# A nanobody against a heavy-metal-associated domain

The target was a heavy-metal-associated domain-containing protein from a Christensenellaceae bacterium.

Target sequence: MKYSFKISKIDCPSCADRMEMAVSKLPFVENAQINFLTKKLNVEIAEEHFDETVKEINKAVSRIEPGCKIVR

Starting nanobody, numbered sequentially along the chain: QVQLQESGGGLEQAGDSLRLSCAASGLTDDEVGMGWFRQAPGKEREFVAYIIWDDGTTYYTNSVKGRFTISRDNAKNTVYLQMNSLKPEDTAVYYCARRDVYRRGRRLEIKYYWGQGTQVTVSS

The two are predicted to dock like this:
Amino acid sequence: MKYSFKISKIDCPSCADRMEMAVSKLPFVENAQINFLTKKLNVEIAEEHFDETVKEINKAVSRIEPGCKIVR
Amino acid sequence: QVQLQESGGGLEQAGDSLRLSCAASGLTDDEVGMGWFRQAPGKEREFVAYIIWDDGTTYYTNSVKGRFTISRDNAKNTVYLQMNSLKPEDTAVYYCARRDVYRRGRRLEIKYYWGQGTQVTVSS
């Protein structure tokens, strides 16, 4: 299932690249792409694991940029 | 080309332990993690455990938390699944999976590799 989320507090393009890779490493993510200009994460997530994967995405992005999270 | 070889499956009694191994060959620089899935007769393949290559972060399905441990030997490019306190519900074919992520232009692409599976049978 494909989802598009706004990302709060993303301050630099290199942080966006690091977040994109970190999200892509998660076990139920099939595709991840961050557009720095629009501040959006486009991600394909296995639907049956959606809630747990969103939690893990928030952990991954906040580790790179404190206070960063996806907005549902 | 990447090849995955599982080993260690077998017949066990409830309460026993078993350790599965999965050796990866045909390596690339793009590996991001490895894990285990299982498929019981008449059921869909389900996630069991996964470990990220870089930092060793682990993930488990709820039904195996506290009983199964995934670990990795970086020198051998091998992952292990230590299965303790086995239950008949753990009976399944266990598949090793490897996940690679590589950049094509501005996009990241994800590729999966699968082993052939190893049977684990737990009798009560």

All structures and binding effects described here were computed, and none was measured.

## CDR3 and its neighbors

The first candidate made two replacements in the nanobody's CDR3, valine 101 to tyrosine and leucine 108 to methionine, and was predicted to bind more weakly than the starting design, which remained the template. Val101 had rested against target Met21 and Ser24, and Leu108 against Glu20 and Met21, all on one helix. The candidate could not be placed reliably on the target. A tyrosine ring may have been too bulky for this spot, but either replacement could have been responsible.

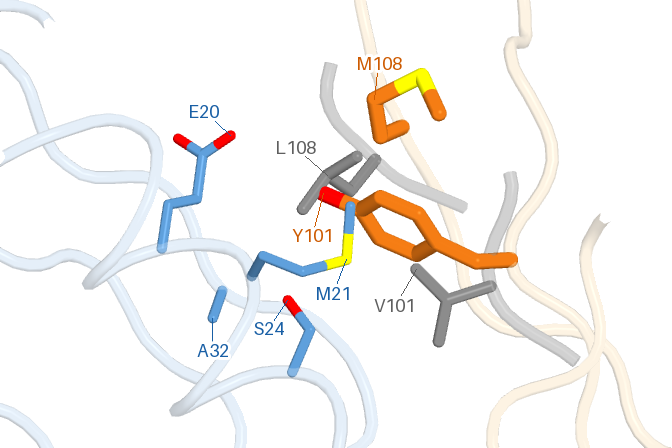
Valine 101 to tyrosine and leucine 108 to methionine near target Glu20, Met21 and Ser24, with old side chains gray, new ones orange and target residues blue. In every panel, a dashed line is a polar contact in that particular model; the text counts only contacts that most of the models share.

Changing arginine 99 to aspartate and arginine 103 to lysine, also in CDR3, brought a large predicted loss. Arg99 had hydrogen-bonded to the target backbone at Ser24, Lys25, Leu26 and Val29, where the helix runs into a loop, and Arg103 had formed a salt bridge with target Glu20. No dependable binding geometry emerged. Backbone carbonyls exposed at a helix end suit a positive hydrogen-bond donor, so aspartate was the likelier culprit, though it was not tested alone.

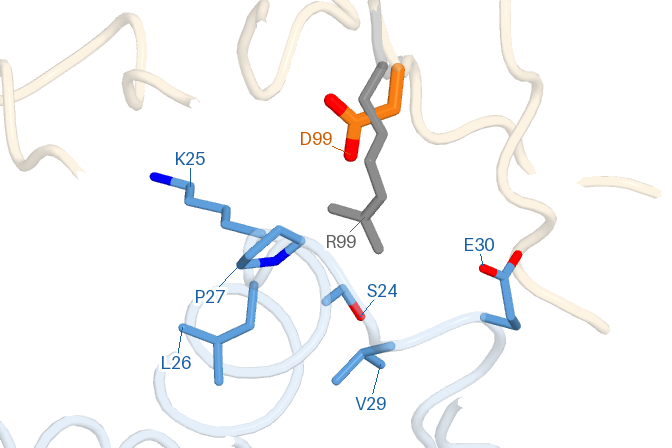
Arginine 99 to aspartate, laid onto the template's pose, beside the target stretch from Ser24 to Glu30.

The next candidate paired tyrosine 59 to arginine in CDR2 with isoleucine 110 to leucine in CDR3, and was predicted to bind much more weakly. Tyr59 had lain against target Pro27 and Glu56, and Ile110 against Glu30. Again the placement was uncertain. Arginine might have paired with Glu56, but it gave up a ring suited to lying on proline, and the reshaped side chain at 110 may also have mattered.

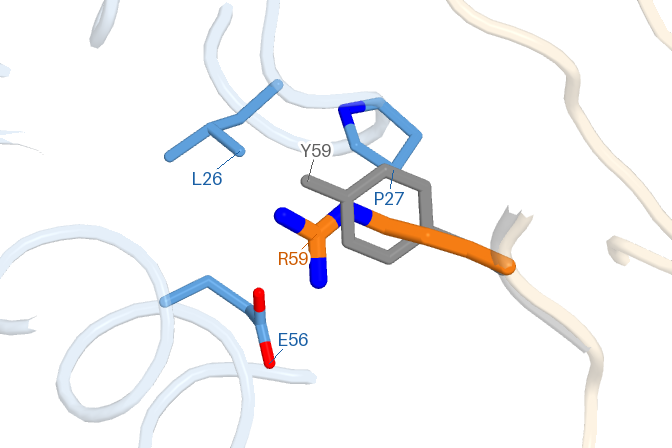
Tyrosine 59 to arginine, laid onto the template's pose, near target Leu26, Pro27 and Glu56.

Together, arginine 107 to leucine and tyrosine 112 to tryptophan in CDR3 were predicted to be tolerated, with little change either way. Leu107 settled against target Gln33, which the arginine had only grazed. Trp112 lost the tyrosine's hydrogen bond to target Glu30 and just brushed that residue and Pro27, while the nanobody's Arg99 lost its bond to the target's Lys25 backbone. These shifts may have offset one another or simply mattered little. The template stayed as it was.

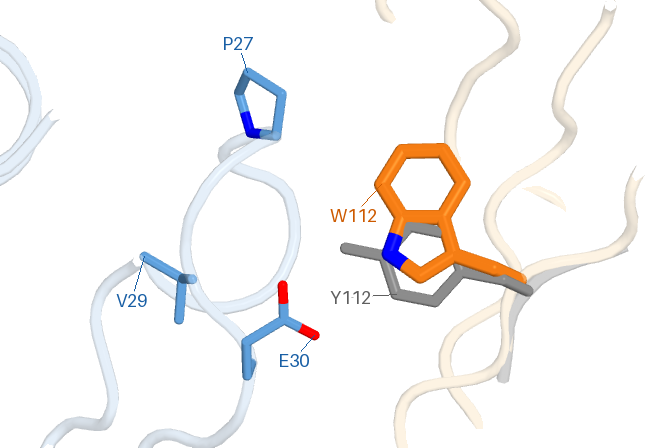
Tyrosine 112 to tryptophan near target Pro27, Val29 and Glu30.

Arginine 99 to lysine, on its own, gave a predicted gain. Lys99 kept the hydrogen bonds to the target backbone at Ser24, Leu26 and Val29, and dropped the one at Lys25. The contacts alone did not explain the improvement, though a compact ammonium group may fit among these carbonyls better than a broad guanidinium. This candidate became the template.

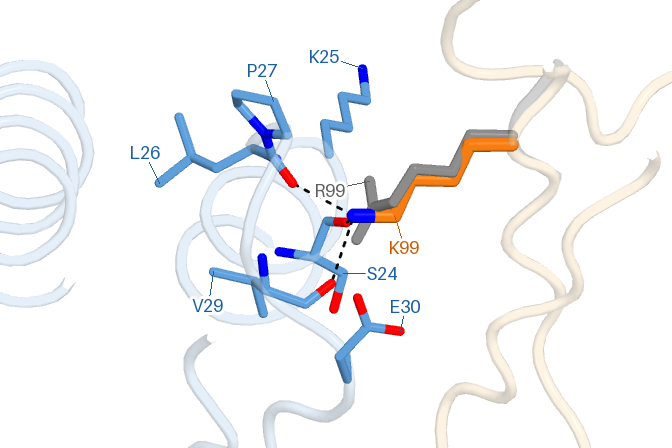
Arginine 99 to lysine beside target Ser24, Lys25, Leu26 and Val29.

## The target helix from Asp17 to Lys25

In CDR1, glycine 33 to serine was predicted to be damaging. The glycine had made no lasting contact, whereas serine hydrogen-bonded to the backbone of target Lys25. Around it, nanobody Glu31 gained contact with Met21 and a salt bridge to Lys25, and Ile52 moved against Lys25. However, the nanobody's Val32 lost its contact with Lys25, Tyr50 its bond to that residue's backbone, and Tyr59 a bond to Glu56. The new interactions apparently did not repay the disturbance to the existing ones.

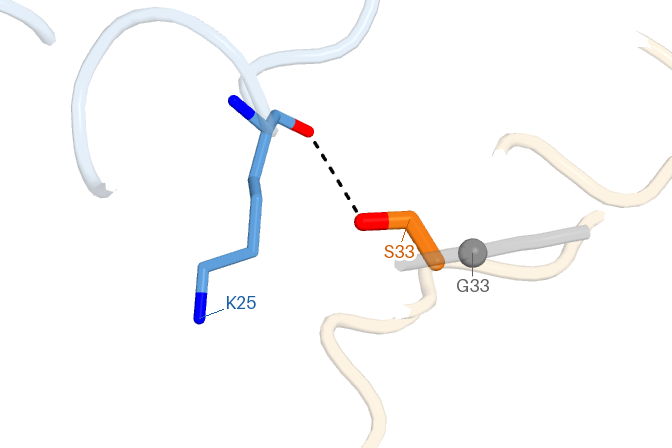
Glycine 33 to serine next to target Lys25.

A candidate combining tyrosine 59 to phenylalanine with leucine 108 to arginine was predicted to bind more tightly. Phe59 gave up the hydrogen bond to target Glu56 but still lay against it and Pro27. Arg108 preserved the leucine's contact with target Met21, and added salt bridges to Asp17 and Glu20 and a hydrogen bond to the Asp17 backbone. Nanobody Arg103 switched partners from Glu20 to Asp17. Arginine's long stem and charged tip plausibly suited this partly greasy, partly acidic surface, although the two replacements were not separated. Both were carried forward.

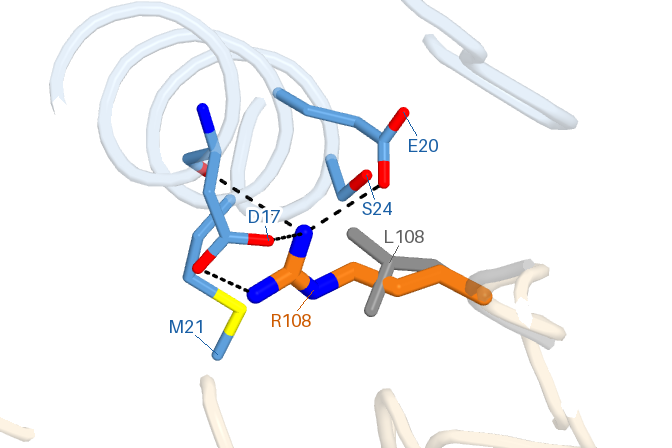
Leucine 108 to arginine against target Asp17, Glu20, Met21 and Ser24.

Aspartate 29 to serine and glutamate 31 to leucine, both in CDR1, were jointly predicted to be advantageous. Neither position touched the target consistently, before or after. Farther away, nanobody Ile110 gained contact with target Asn31, and Tyr112 hydrogen-bonded to the target's Val29 backbone. The benefit seemed indirect, perhaps reflecting a shift in loop shape or less negative charge facing a partly acidic surface. The template took on both replacements.

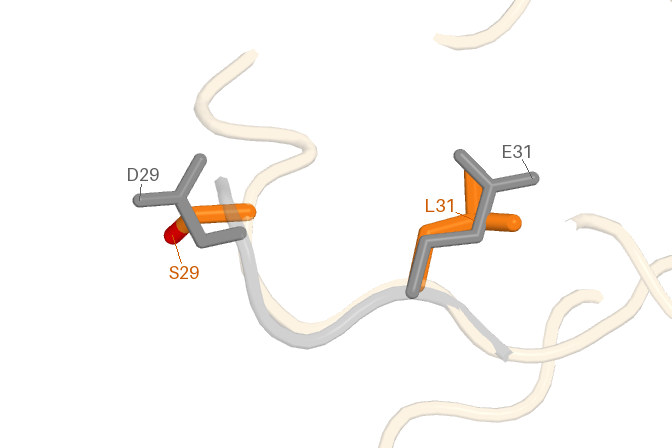
Aspartate 29 to serine and glutamate 31 to leucine, with no target residue close enough to be drawn.

## Around target Lys25 and the adjoining loop

A large predicted loss followed from isoleucine 52 to arginine in CDR2. Isoleucine had made only glancing contact with target Lys25, and arginine put a positive charge close to both Lys25 and the target's Arg63. Repulsion was the likely cause. The same side chain that found acidic partners at position 108 met basic neighbors here.

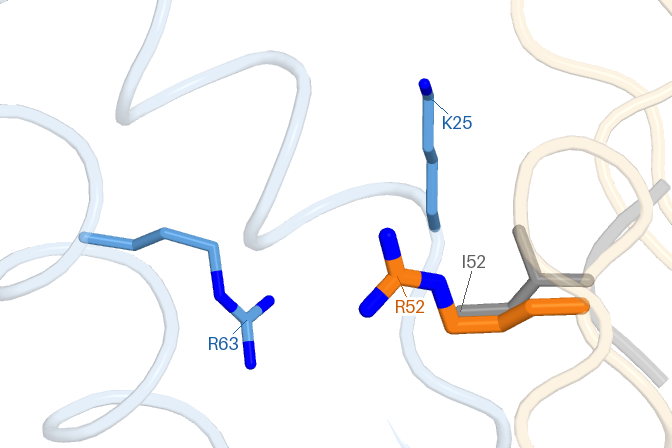
Isoleucine 52 to arginine near target Lys25 and Arg63.

Tyrosine 50 to arginine in CDR2, together with tyrosine 112 to phenylalanine, was predicted to be severely damaging. Arg50 still touched target Pro27 but lacked the tyrosine's hydrogen bond to the Lys25 backbone. Phe112 lay against target Glu30 and, having no hydroxyl, lost the bond to the Val29 backbone. Nanobody Arg107 also came away from Gln33. Either missing bond could have contributed, as could another positive charge near Lys25.

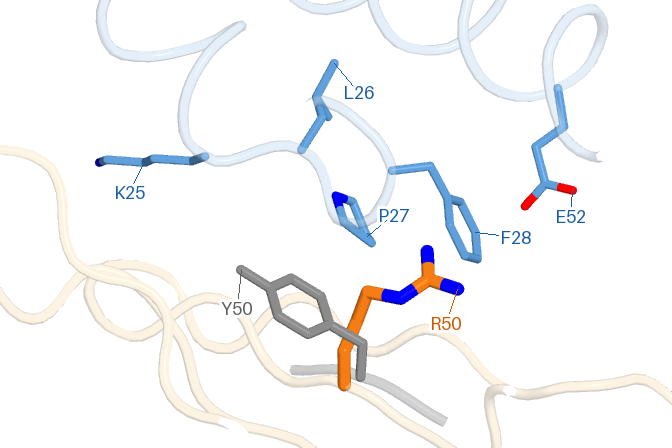
Tyrosine 50 to arginine near target Lys25, Leu26, Pro27 and Phe28.

With valine 32 to tyrosine in CDR1, the nanobody was predicted to bind far more weakly. Valine had sat against target Lys25, but tyrosine found no stable contact. Nanobody Leu31 and Val101 picked up contacts with Met21 and Lys25, respectively, while Arg107, Ile110 and Tyr112 lost interactions with the target's Gln33, Asn31 and Val29. The large ring probably did not fit the valine's space and shifted the nanobody on the target.

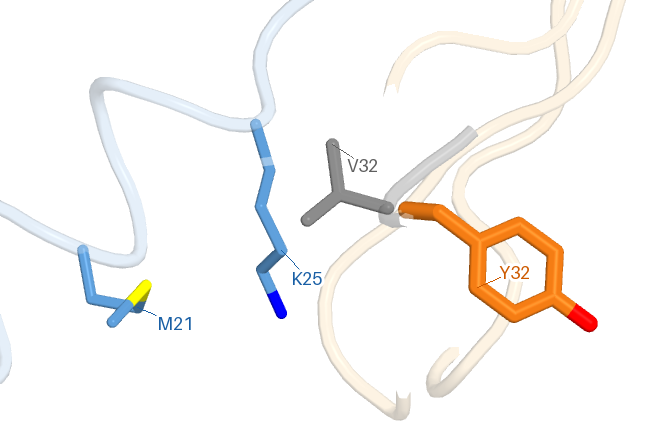
Valine 32 to tyrosine near target Met21 and Lys25.

Tyrosine 112 to leucine produced a predicted gain. The hydrogen bond to the target's Val29 backbone disappeared, and leucine made no persistent contact in its place, but nanobody Ile52 now rested against target Lys25. A smaller side chain may have let the rest of the interface settle. Since that hydrogen bond proved dispensable, suspicion for the earlier paired loss shifted toward position 50. Leu112 entered the template.

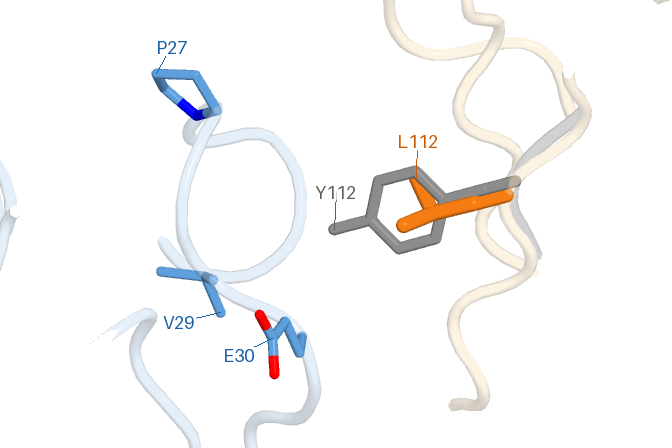
Tyrosine 112 to leucine near target Pro27, Val29 and Glu30.

## The CDR3 and CDR2 contacts along the helix

Valine 101 to leucine with arginine 108 to serine led to a predicted loss. Leu101 kept the valine's contacts with target Met21 and Ser24. Arg108 had engaged Asp17, Glu20 and Met21 and, through a backbone hydrogen bond, Gln33, whereas serine only hydrogen-bonded to Glu20. Nanobody Arg107 also lost touch with Gln33. The short, neutral serine seemed the likelier cause, though an effect of Leu101 could not be excluded.

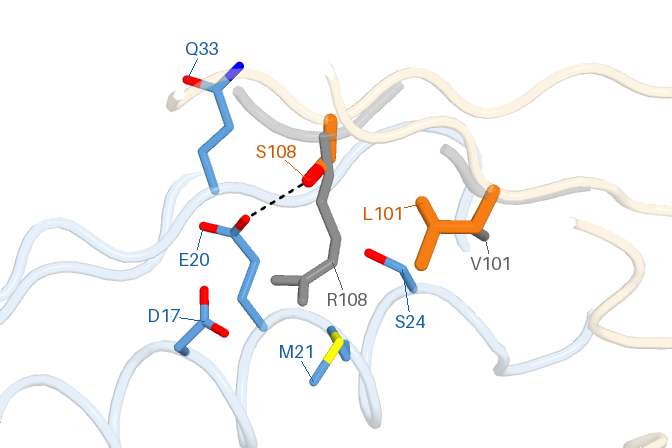
Valine 101 to leucine and arginine 108 to serine near target Asp17, Glu20, Met21, Ser24 and Gln33.

The single replacement of tyrosine 50 to tryptophan was predicted to weaken binding. Tryptophan maintained contact with target Pro27 but not the hydrogen bond to the Lys25 backbone, and nanobody Arg107 again parted from Gln33. Both replacements tried at position 50 lost that bond, suggesting that the placement of the tyrosine hydroxyl mattered as well as its ring.

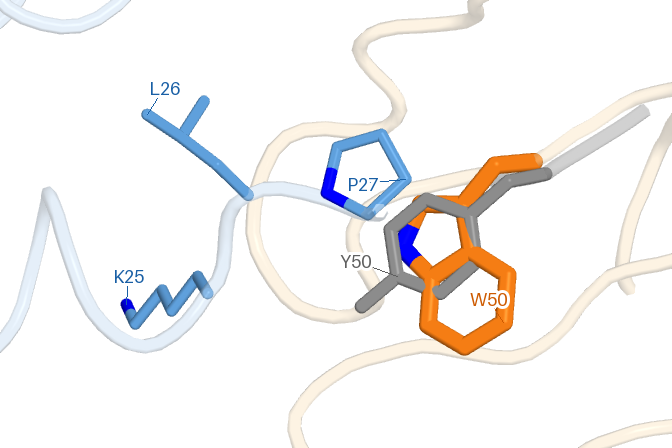
Tyrosine 50 to tryptophan beside target Lys25, Leu26 and Pro27.

Combining isoleucine 52 to glycine with arginine 108 to proline caused a large predicted loss. Glycine gave up the contact with target Lys25. Proline touched target Glu20, Met21 and Ser24 but made none of the arginine's salt bridges or hydrogen bonds. The salt bridges from nanobody Asp54 to Lys25 and from Arg103 to Asp17 also vanished. New contacts from nanobody Phe47 to His49 and from Arg103 to Met21 apparently could not compensate for weakening two regions at once.

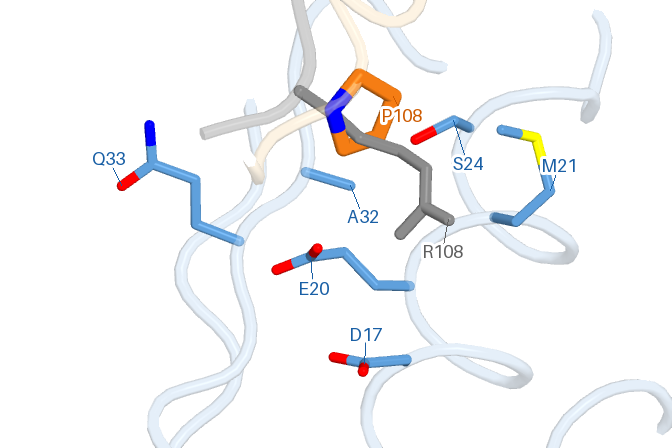
Arginine 108 to proline near target Asp17, Glu20, Met21, Ser24 and Gln33.

Lysine 99 to arginine and arginine 108 to leucine restored two starting residues, and the candidate was predicted to bind more weakly. Arg99 kept the lysine's backbone partners, added a bond to the target's Pro27 backbone, and lay against Lys25 and Pro27. Leu108 touched target Glu20 and Met21 but formed no salt bridges. Nanobody Arg107 gained a hydrogen bond to Gln33, while Ile52, Arg103 and Ile110 lost their interactions with Lys25, Asp17 and Asn31. The result agreed with the earlier candidates at both positions, without showing which reversal cost more.

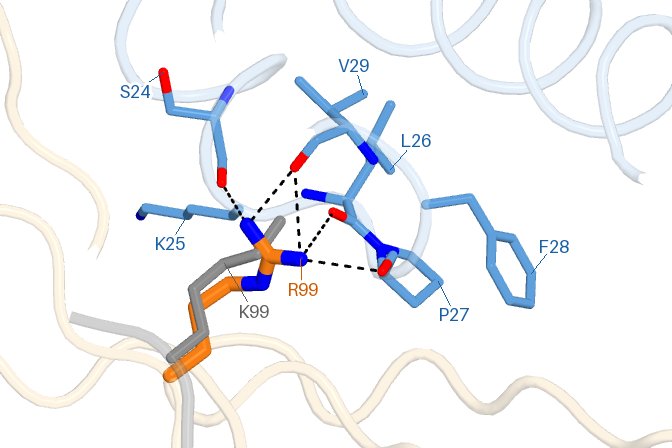
Lysine 99 to arginine beside the target stretch from Ser24 to Val29.

## The whole interface

The best design overall was the template carrying Ser29, Leu31, Phe59, Lys99, Arg108 and Leu112. It was predicted to bind much more tightly than the starting nanobody, with a confidently modelled interface.

Final sequence: QVQLQESGGGLEQAGDSLRLSCAASGLTSDLVGMGWFRQAPGKEREFVAYIIWDDGTTFYTNSVKGRFTISRDNAKNTVYLQMNSLKPEDTAVYYCARKDVYRRGRRREIKLYWGQGTQVTVSS

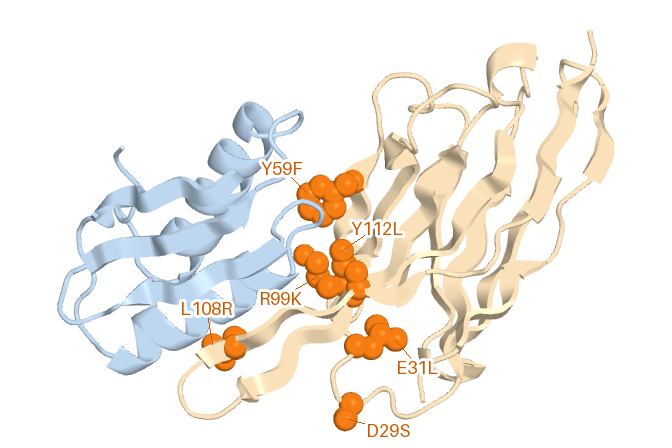
The final complex, with the target pale blue, the nanobody pale orange and side chains that differ from the start as orange spheres.

The predictions favored positive charge in two places. Lysine at nanobody position 99 suited the target backbone at Ser24, Leu26 and Val29, while arginines at 108 and 103 met the acidic patch of Asp17 and Glu20. Every candidate that removed Arg108 fared worse, although each carried another replacement too.

Around target Lys25, the predictions favored modest hydrophobic residues, Val32 and Ile52, with Asp54 supplying the opposite charge and Gly33 left small. Tyr50 bonded to the target backbone and shared Pro27 with the ring of Phe59, while framework Phe47 lay against target Phe28. Val101 covered the helix at Met21 and Ser24, and Ile110 and Arg107 reached the target strand from Glu30 to Gln33. Away from direct contact, leucine was preferred to tyrosine at 112, and a neutral pair to the acidic one at 29 and 31.

The predictions argued against positive charge near target Lys25 and Arg63, a bulky ring at nanobody position 32, replacing Tyr50 and, less certainly, an acid at 99. They also warned against trusting an added hydrogen bond when it came at the expense of neighboring contacts.